# Tuning a helical minibinder against a Dyadobacter NTF2-like protein

The target was a nuclear transport factor 2 family protein from Dyadobacter, possibly just one domain of it: MEQDEKMIEELLNAYSTALNNSDSAAIAALYVQDGCFMPDGLPTIKGADEILASAGKFFERQTVQAGYSILNVVVDQNFGIVDCVATFAIKNFAGHTTSKKTRDLFVLKRQAGSWKIARYIFNTF

The starting binder had 64 residues: ENYEEMTKEELKEAIDEMEDEADRAMARSEELRENGEDPEEAERLNDRAFGILLIVFYLYPLLQ

The site spanned a target helix (E50 to R61), several strands and nearby loops. The binder's first helix ran past the target's R61, Q62, N92 and H96. Its second helix lay against a largely hydrophobic surface that included the target's F37, I45, F58, F88 and I90.

Every structure and binding effect here was a computed best guess, and nothing was measured. A script chose the mutations, applying them to the best design so far, called the template.

## Along the first helix

The D23→Y variant of the binder gained predicted affinity. The aspartate had only hydrogen-bonded to the target's N92. Tyrosine, longer and aromatic, rested against the target's R61 and N92 and hydrogen-bonded to Q62 and the R61 backbone. The binder's E19 and D20 also picked up contacts with R61, and its V56 met the target's F58, although its Y58 lost touch with the target's I45. The fuller network around R61, neighbors included, may explain the gain. This design became the template.

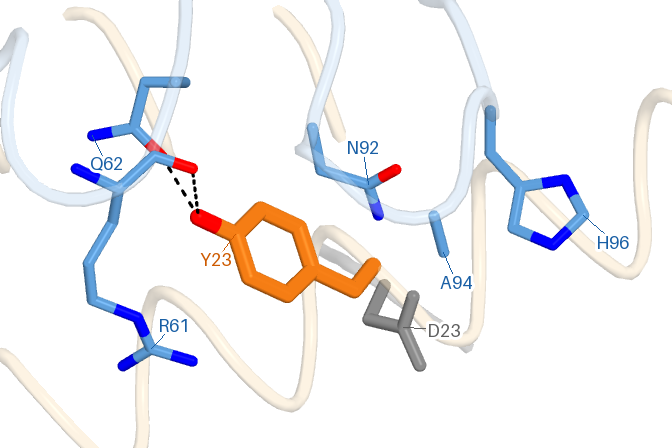
D23→Y in the binder, with the old side chain in gray, the new one in orange, and target residues including R61, Q62 and N92 in blue. Only one of the repeated predictions is pictured each time, with dashes for its possible hydrogen bonds; the text follows the consensus of the predictions, so the two can differ.

In the modelling, R33→M appeared to be neutral for binding. Neither side chain made lasting contact with the target, which probably explains why removing the charge mattered little. Small losses elsewhere, such as the binder's Y23 no longer leaning on the target's R61, had no evident cost. The template was unchanged.

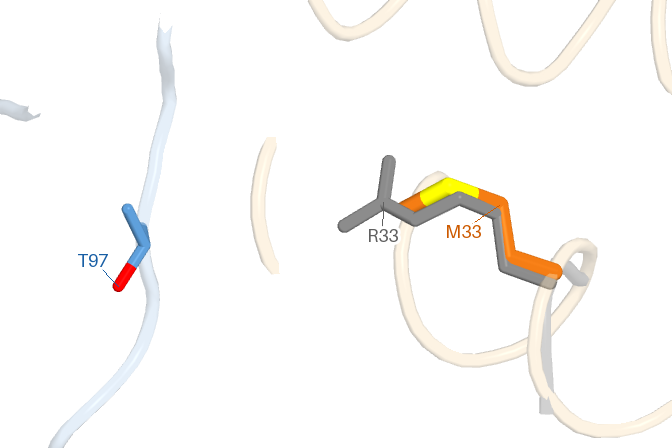
R33→M shown with the target's T97.

## The strand face and its borders

A quick pass on E19→F/F50→Y suggested severe harm to binding, and no reliable complex was predicted. The binder's E19 had formed a salt bridge with the target's R61 and a hydrogen bond with Q62, neither of which phenylalanine can make. Its F50 had nestled among the target's F88, I90, T98, S99, K100 and T124, where an added hydroxyl might lack room or a partner. Either mutation could have been responsible, and both were dropped.

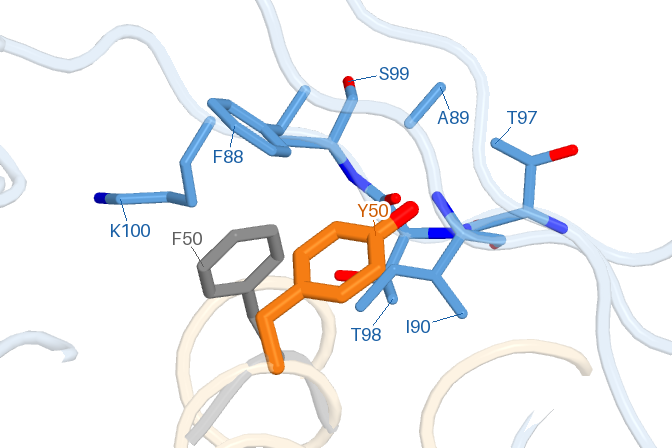
F50→Y laid onto the template's pose, with target residues including F88, I90, T98 and K100.

Here A25→D/I55→T raised predicted binding. Binder position 25 had no persistent target contact before or after, while position 55 touched the target's L42 as either isoleucine or threonine. Both mutations made the binder more polar, but the contacts did not explain the gain, and neither was tried alone. The pair went into the template.

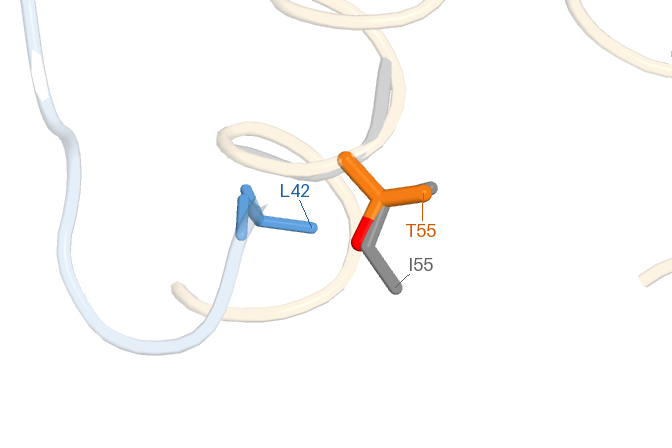
I55→T beside the target's L42.

The F50→I variant lost predicted affinity. Isoleucine still touched the target's F88, T98 and K100, but gave up I90, S99, T124 and a backbone hydrogen bond to T98. The binder's N46 also lost its hydrogen bonds to T98. A short, branched side chain probably could not cover this surface as the flat ring had, so F50 stayed.

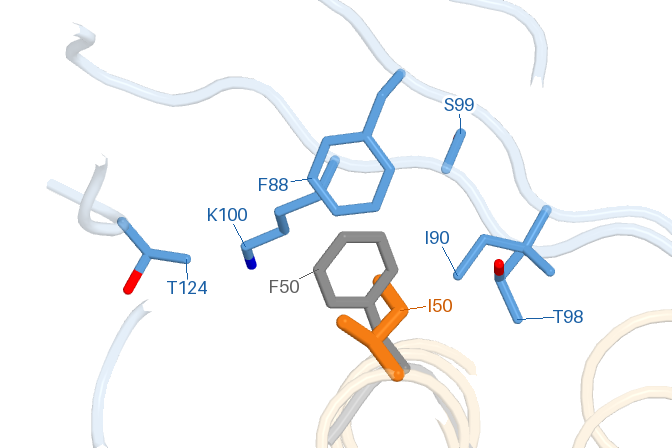
F50→I among the target's F88, I90, T98, S99, K100 and T124.

## The target helix and its neighboring loops

Going by the prediction, E19→I left binding about the same. Isoleucine lay against the target's R61 but gave up the salt bridge and the hydrogen bond to Q62. Those polar contacts were apparently dispensable, perhaps because the binder's D16 and D20 still paired with R61. The template kept E19.

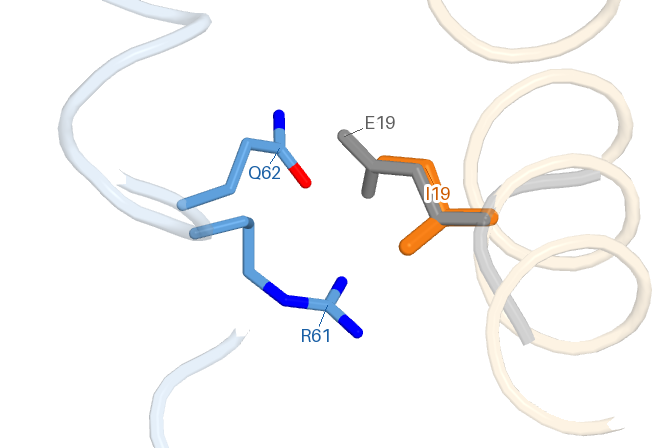
E19→I next to the target's R61 and Q62.

A look at M26→G/F57→E pointed to a large loss of binding, with no dependable pose predicted. The binder's M26 had covered the target's N92, H96, T97 and T98, and its F57 had sat among the target's F37, I45, S54, A55 and F58. Glycine removes a side chain and tends to destabilize helices, while glutamate would bring a charge into a greasy pocket. Both were plausible culprits, and the design was discarded.

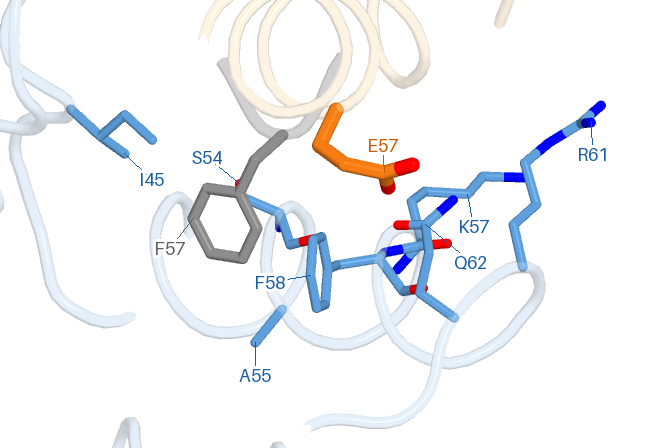
F57→E with target residues including I45, S54, A55 and F58.

Here P61→S improved modelled binding. The binder's proline had touched the target's S54. Serine touched the target's I45 instead, and the binder's Y60 picked up S54. Proline constrains the backbone and lacks the amide hydrogen used in helical bonding, so replacing it may have let the end of the second helix settle more comfortably. S61 joined the template.

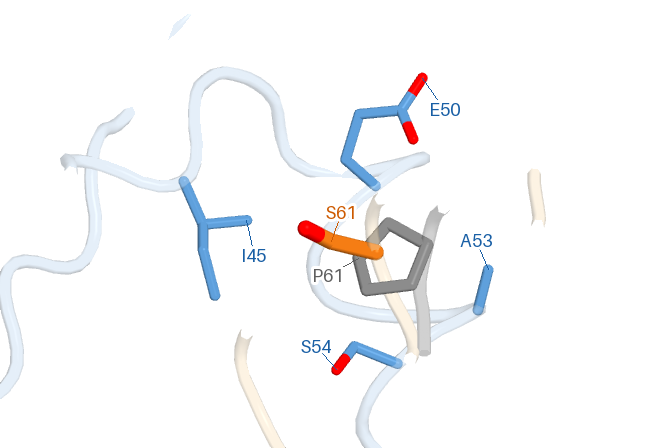
P61→S near the target's I45, E50, A53 and S54.

The Y23→D variant kept its predicted affinity, even though it undid the first mutation. Aspartate gave up the hydrogen bonds to the target's Q62 and R61 backbone, but formed a salt bridge with R61 and both touched and hydrogen-bonded to N92. That salt bridge had been absent in the starting design and may have compensated for the ring. The earlier advantage of tyrosine thus seemed to depend on context. Y23 remained in the template.

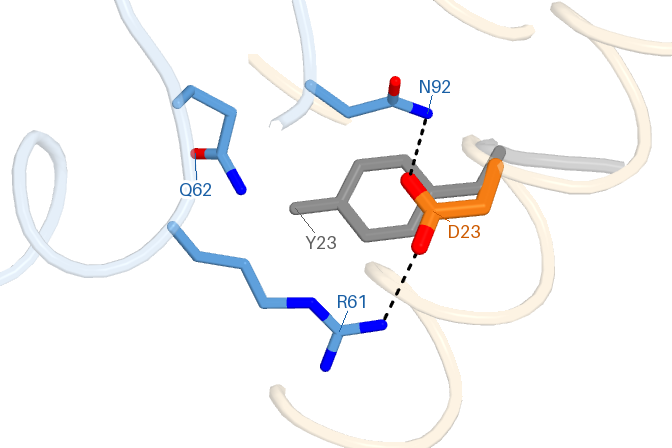
Y23→D with the target's R61, Q62 and N92.

## The strands and the aromatic pockets

As computed, E30→D appeared to make no real difference to binding. The shorter acid lost its packing and hydrogen bond with the target's H96 but still bonded to the T97 backbone. This suggested that reaching H96 from here added little. The mutation was not kept.

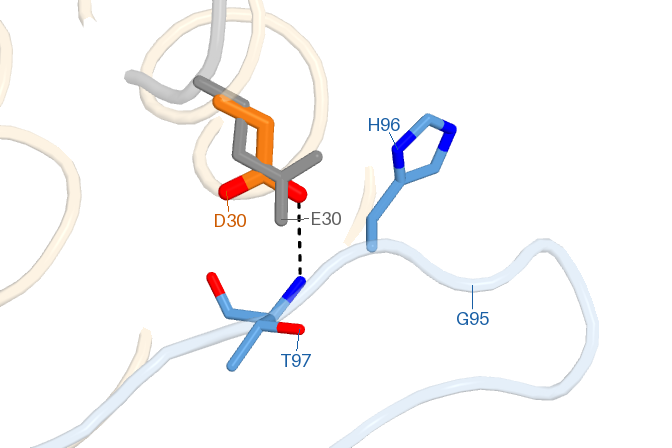
E30→D beside the target's G95, H96 and T97.

A quick pass on E19→S/F50→I indicated much weaker binding, and the prediction gave no trustworthy arrangement of the pair. F50→I alone had already hurt in an earlier template, with less coverage of the target's strands. Shrinking the binder's E19, which had lain against the target's R61, may have compounded that, though serine was never tried alone. The template stood.

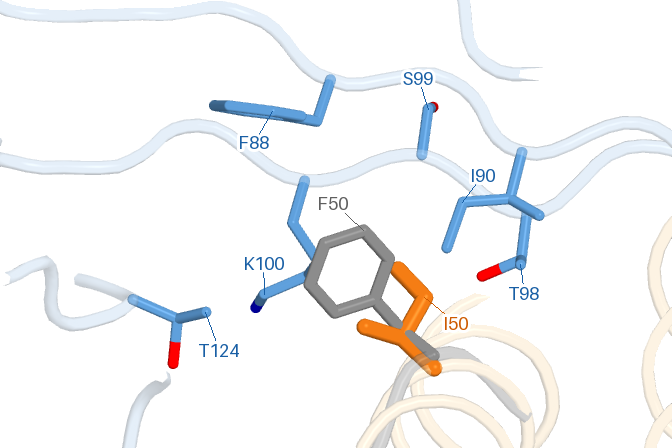
F50→I laid onto the template's pose, with the target's F88, I90, T98, S99, K100 and T124.

Here F57→W held predicted binding steady. Tryptophan kept the target's F37, S54, A55 and F58 and reached its F59 and V64, but lost I45 and the backbone hydrogen bond to S54. The binder's L54 also met the target's P39. The pocket seemed to accept a larger aromatic ring without rewarding it, and F57 stayed.

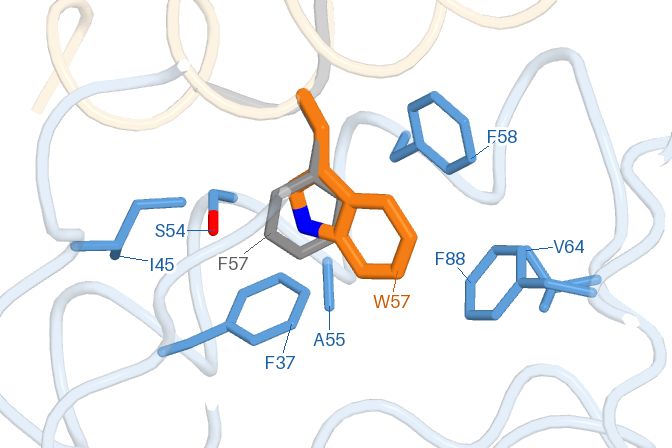
F57→W among target residues including F37, S54, A55, F58 and V64.

The N46→S variant retained about the same predicted affinity. Serine preserved the hydrogen bonds to the target's T98, while losing the packing there and the bond to the S99 backbone. The binder's F50 also lost its backbone bond to T98, and its M26 came off the target's N92. A small polar residue that still engaged T98 was apparently enough. N46 was left in place.

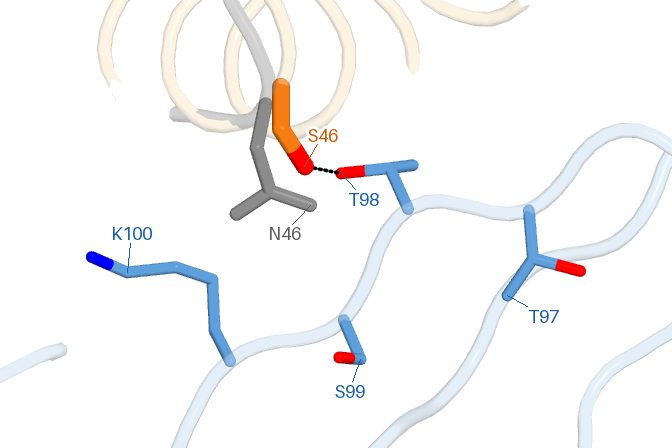
N46→S along the target's T97, T98, S99 and K100.

## The charged rim

In the calculation, D47→E appeared neutral for binding. Either acid lay against the target's K100 and formed a salt bridge with it, and the binder's E43 now paired with that lysine too. A flexible lysine can probably accommodate either length, and the extra pairing brought no clear benefit. The template did not change.

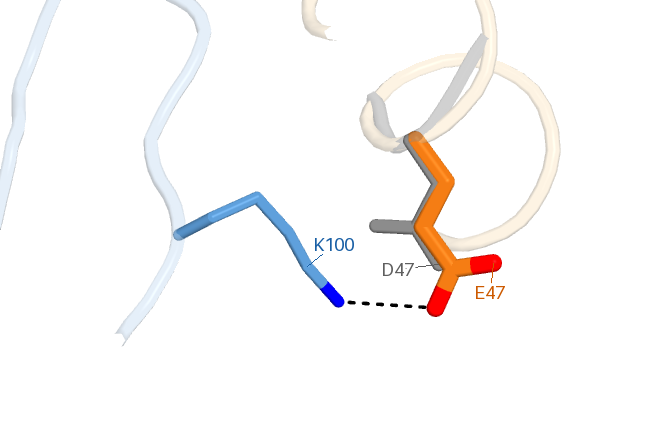
D47→E facing the target's K100.

A check of E19→Q suggested no shift in predicted binding. Glutamine lost the salt bridge but still rested on the target's R61 and hydrogen-bonded to Q62. Like isoleucine before it, it implied that this position did not need a charge. It was not adopted.

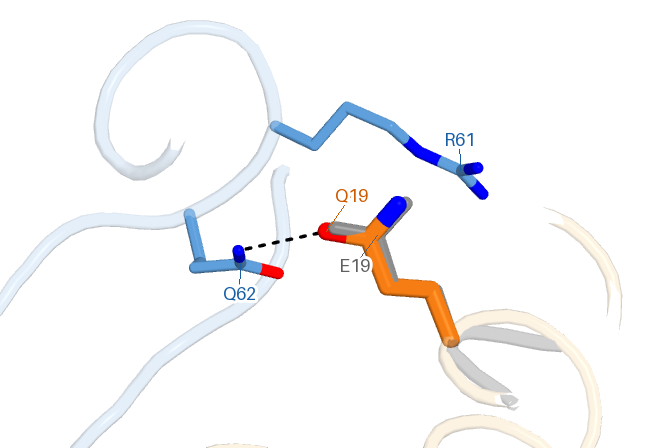
E19→Q with the target's R61 and Q62.

Here E19→P/D47→E sharply lowered predicted binding, leaving no credible model of the complex. D47→E alone had been harmless in this same template, which pointed to the proline. Since the binder had tolerated losing E19's polar contacts with the target's R61 and Q62, a disrupted first helix was the likelier cause. This design was set aside.

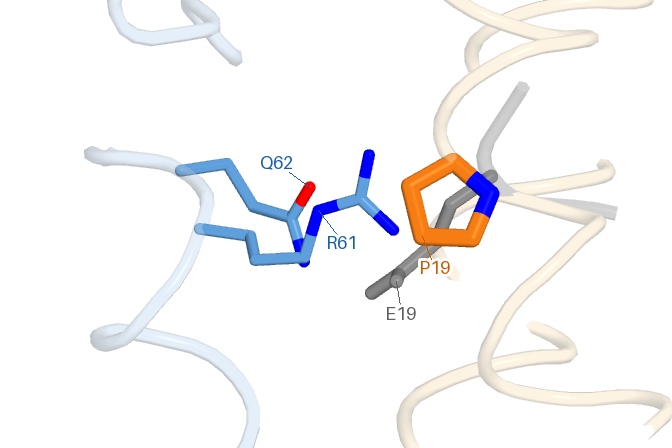
E19→P laid onto the template's pose, near the target's R61 and Q62.

## The interface as a whole

The best design carried D23→Y/A25→D/I55→T/P61→S: ENYEEMTKEELKEAIDEMEDEAYRDMARSEELRENGEDPEEAERLNDRAFGILLTVFYLYSLLQ

It was predicted to bind far better than the starting binder, and its interface was modelled with confidence.

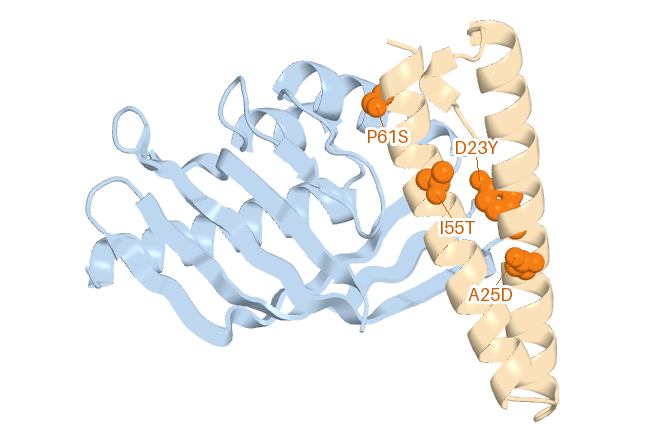
The final complex, with the target in pale blue, the binder in pale orange, and side chains that differ from the start as orange spheres.

The predictions favored two aromatic anchors on the binder's second helix: phenylalanine at 50, against the target's F88, I90 and T98, and phenylalanine or tryptophan at 57, against the target's F37 and F58. The binder's M26, L53, L54, Y58 and Y60 supplied further packing, though none was mutated alone. Serine was preferred to proline at binder position 61, and D25 with T55 helped as a pair.

Around that core, the modelled interface was more forgiving. Near the target's R61, binder position 19 accepted glutamate, glutamine or isoleucine, and position 23 took tyrosine or, in the later template, aspartate. Either acid served at binder positions 30 and 47, facing the target's T97 and K100, and asparagine or serine at 46 engaged the target's T98.

The predictions argued against replacing the ring at binder position 50 with isoleucine, and against proline within the first helix. Tyrosine at 50, glycine at 26, glutamate at 57, and phenylalanine or serine at 19 also warranted caution, although each fared badly only alongside another mutation.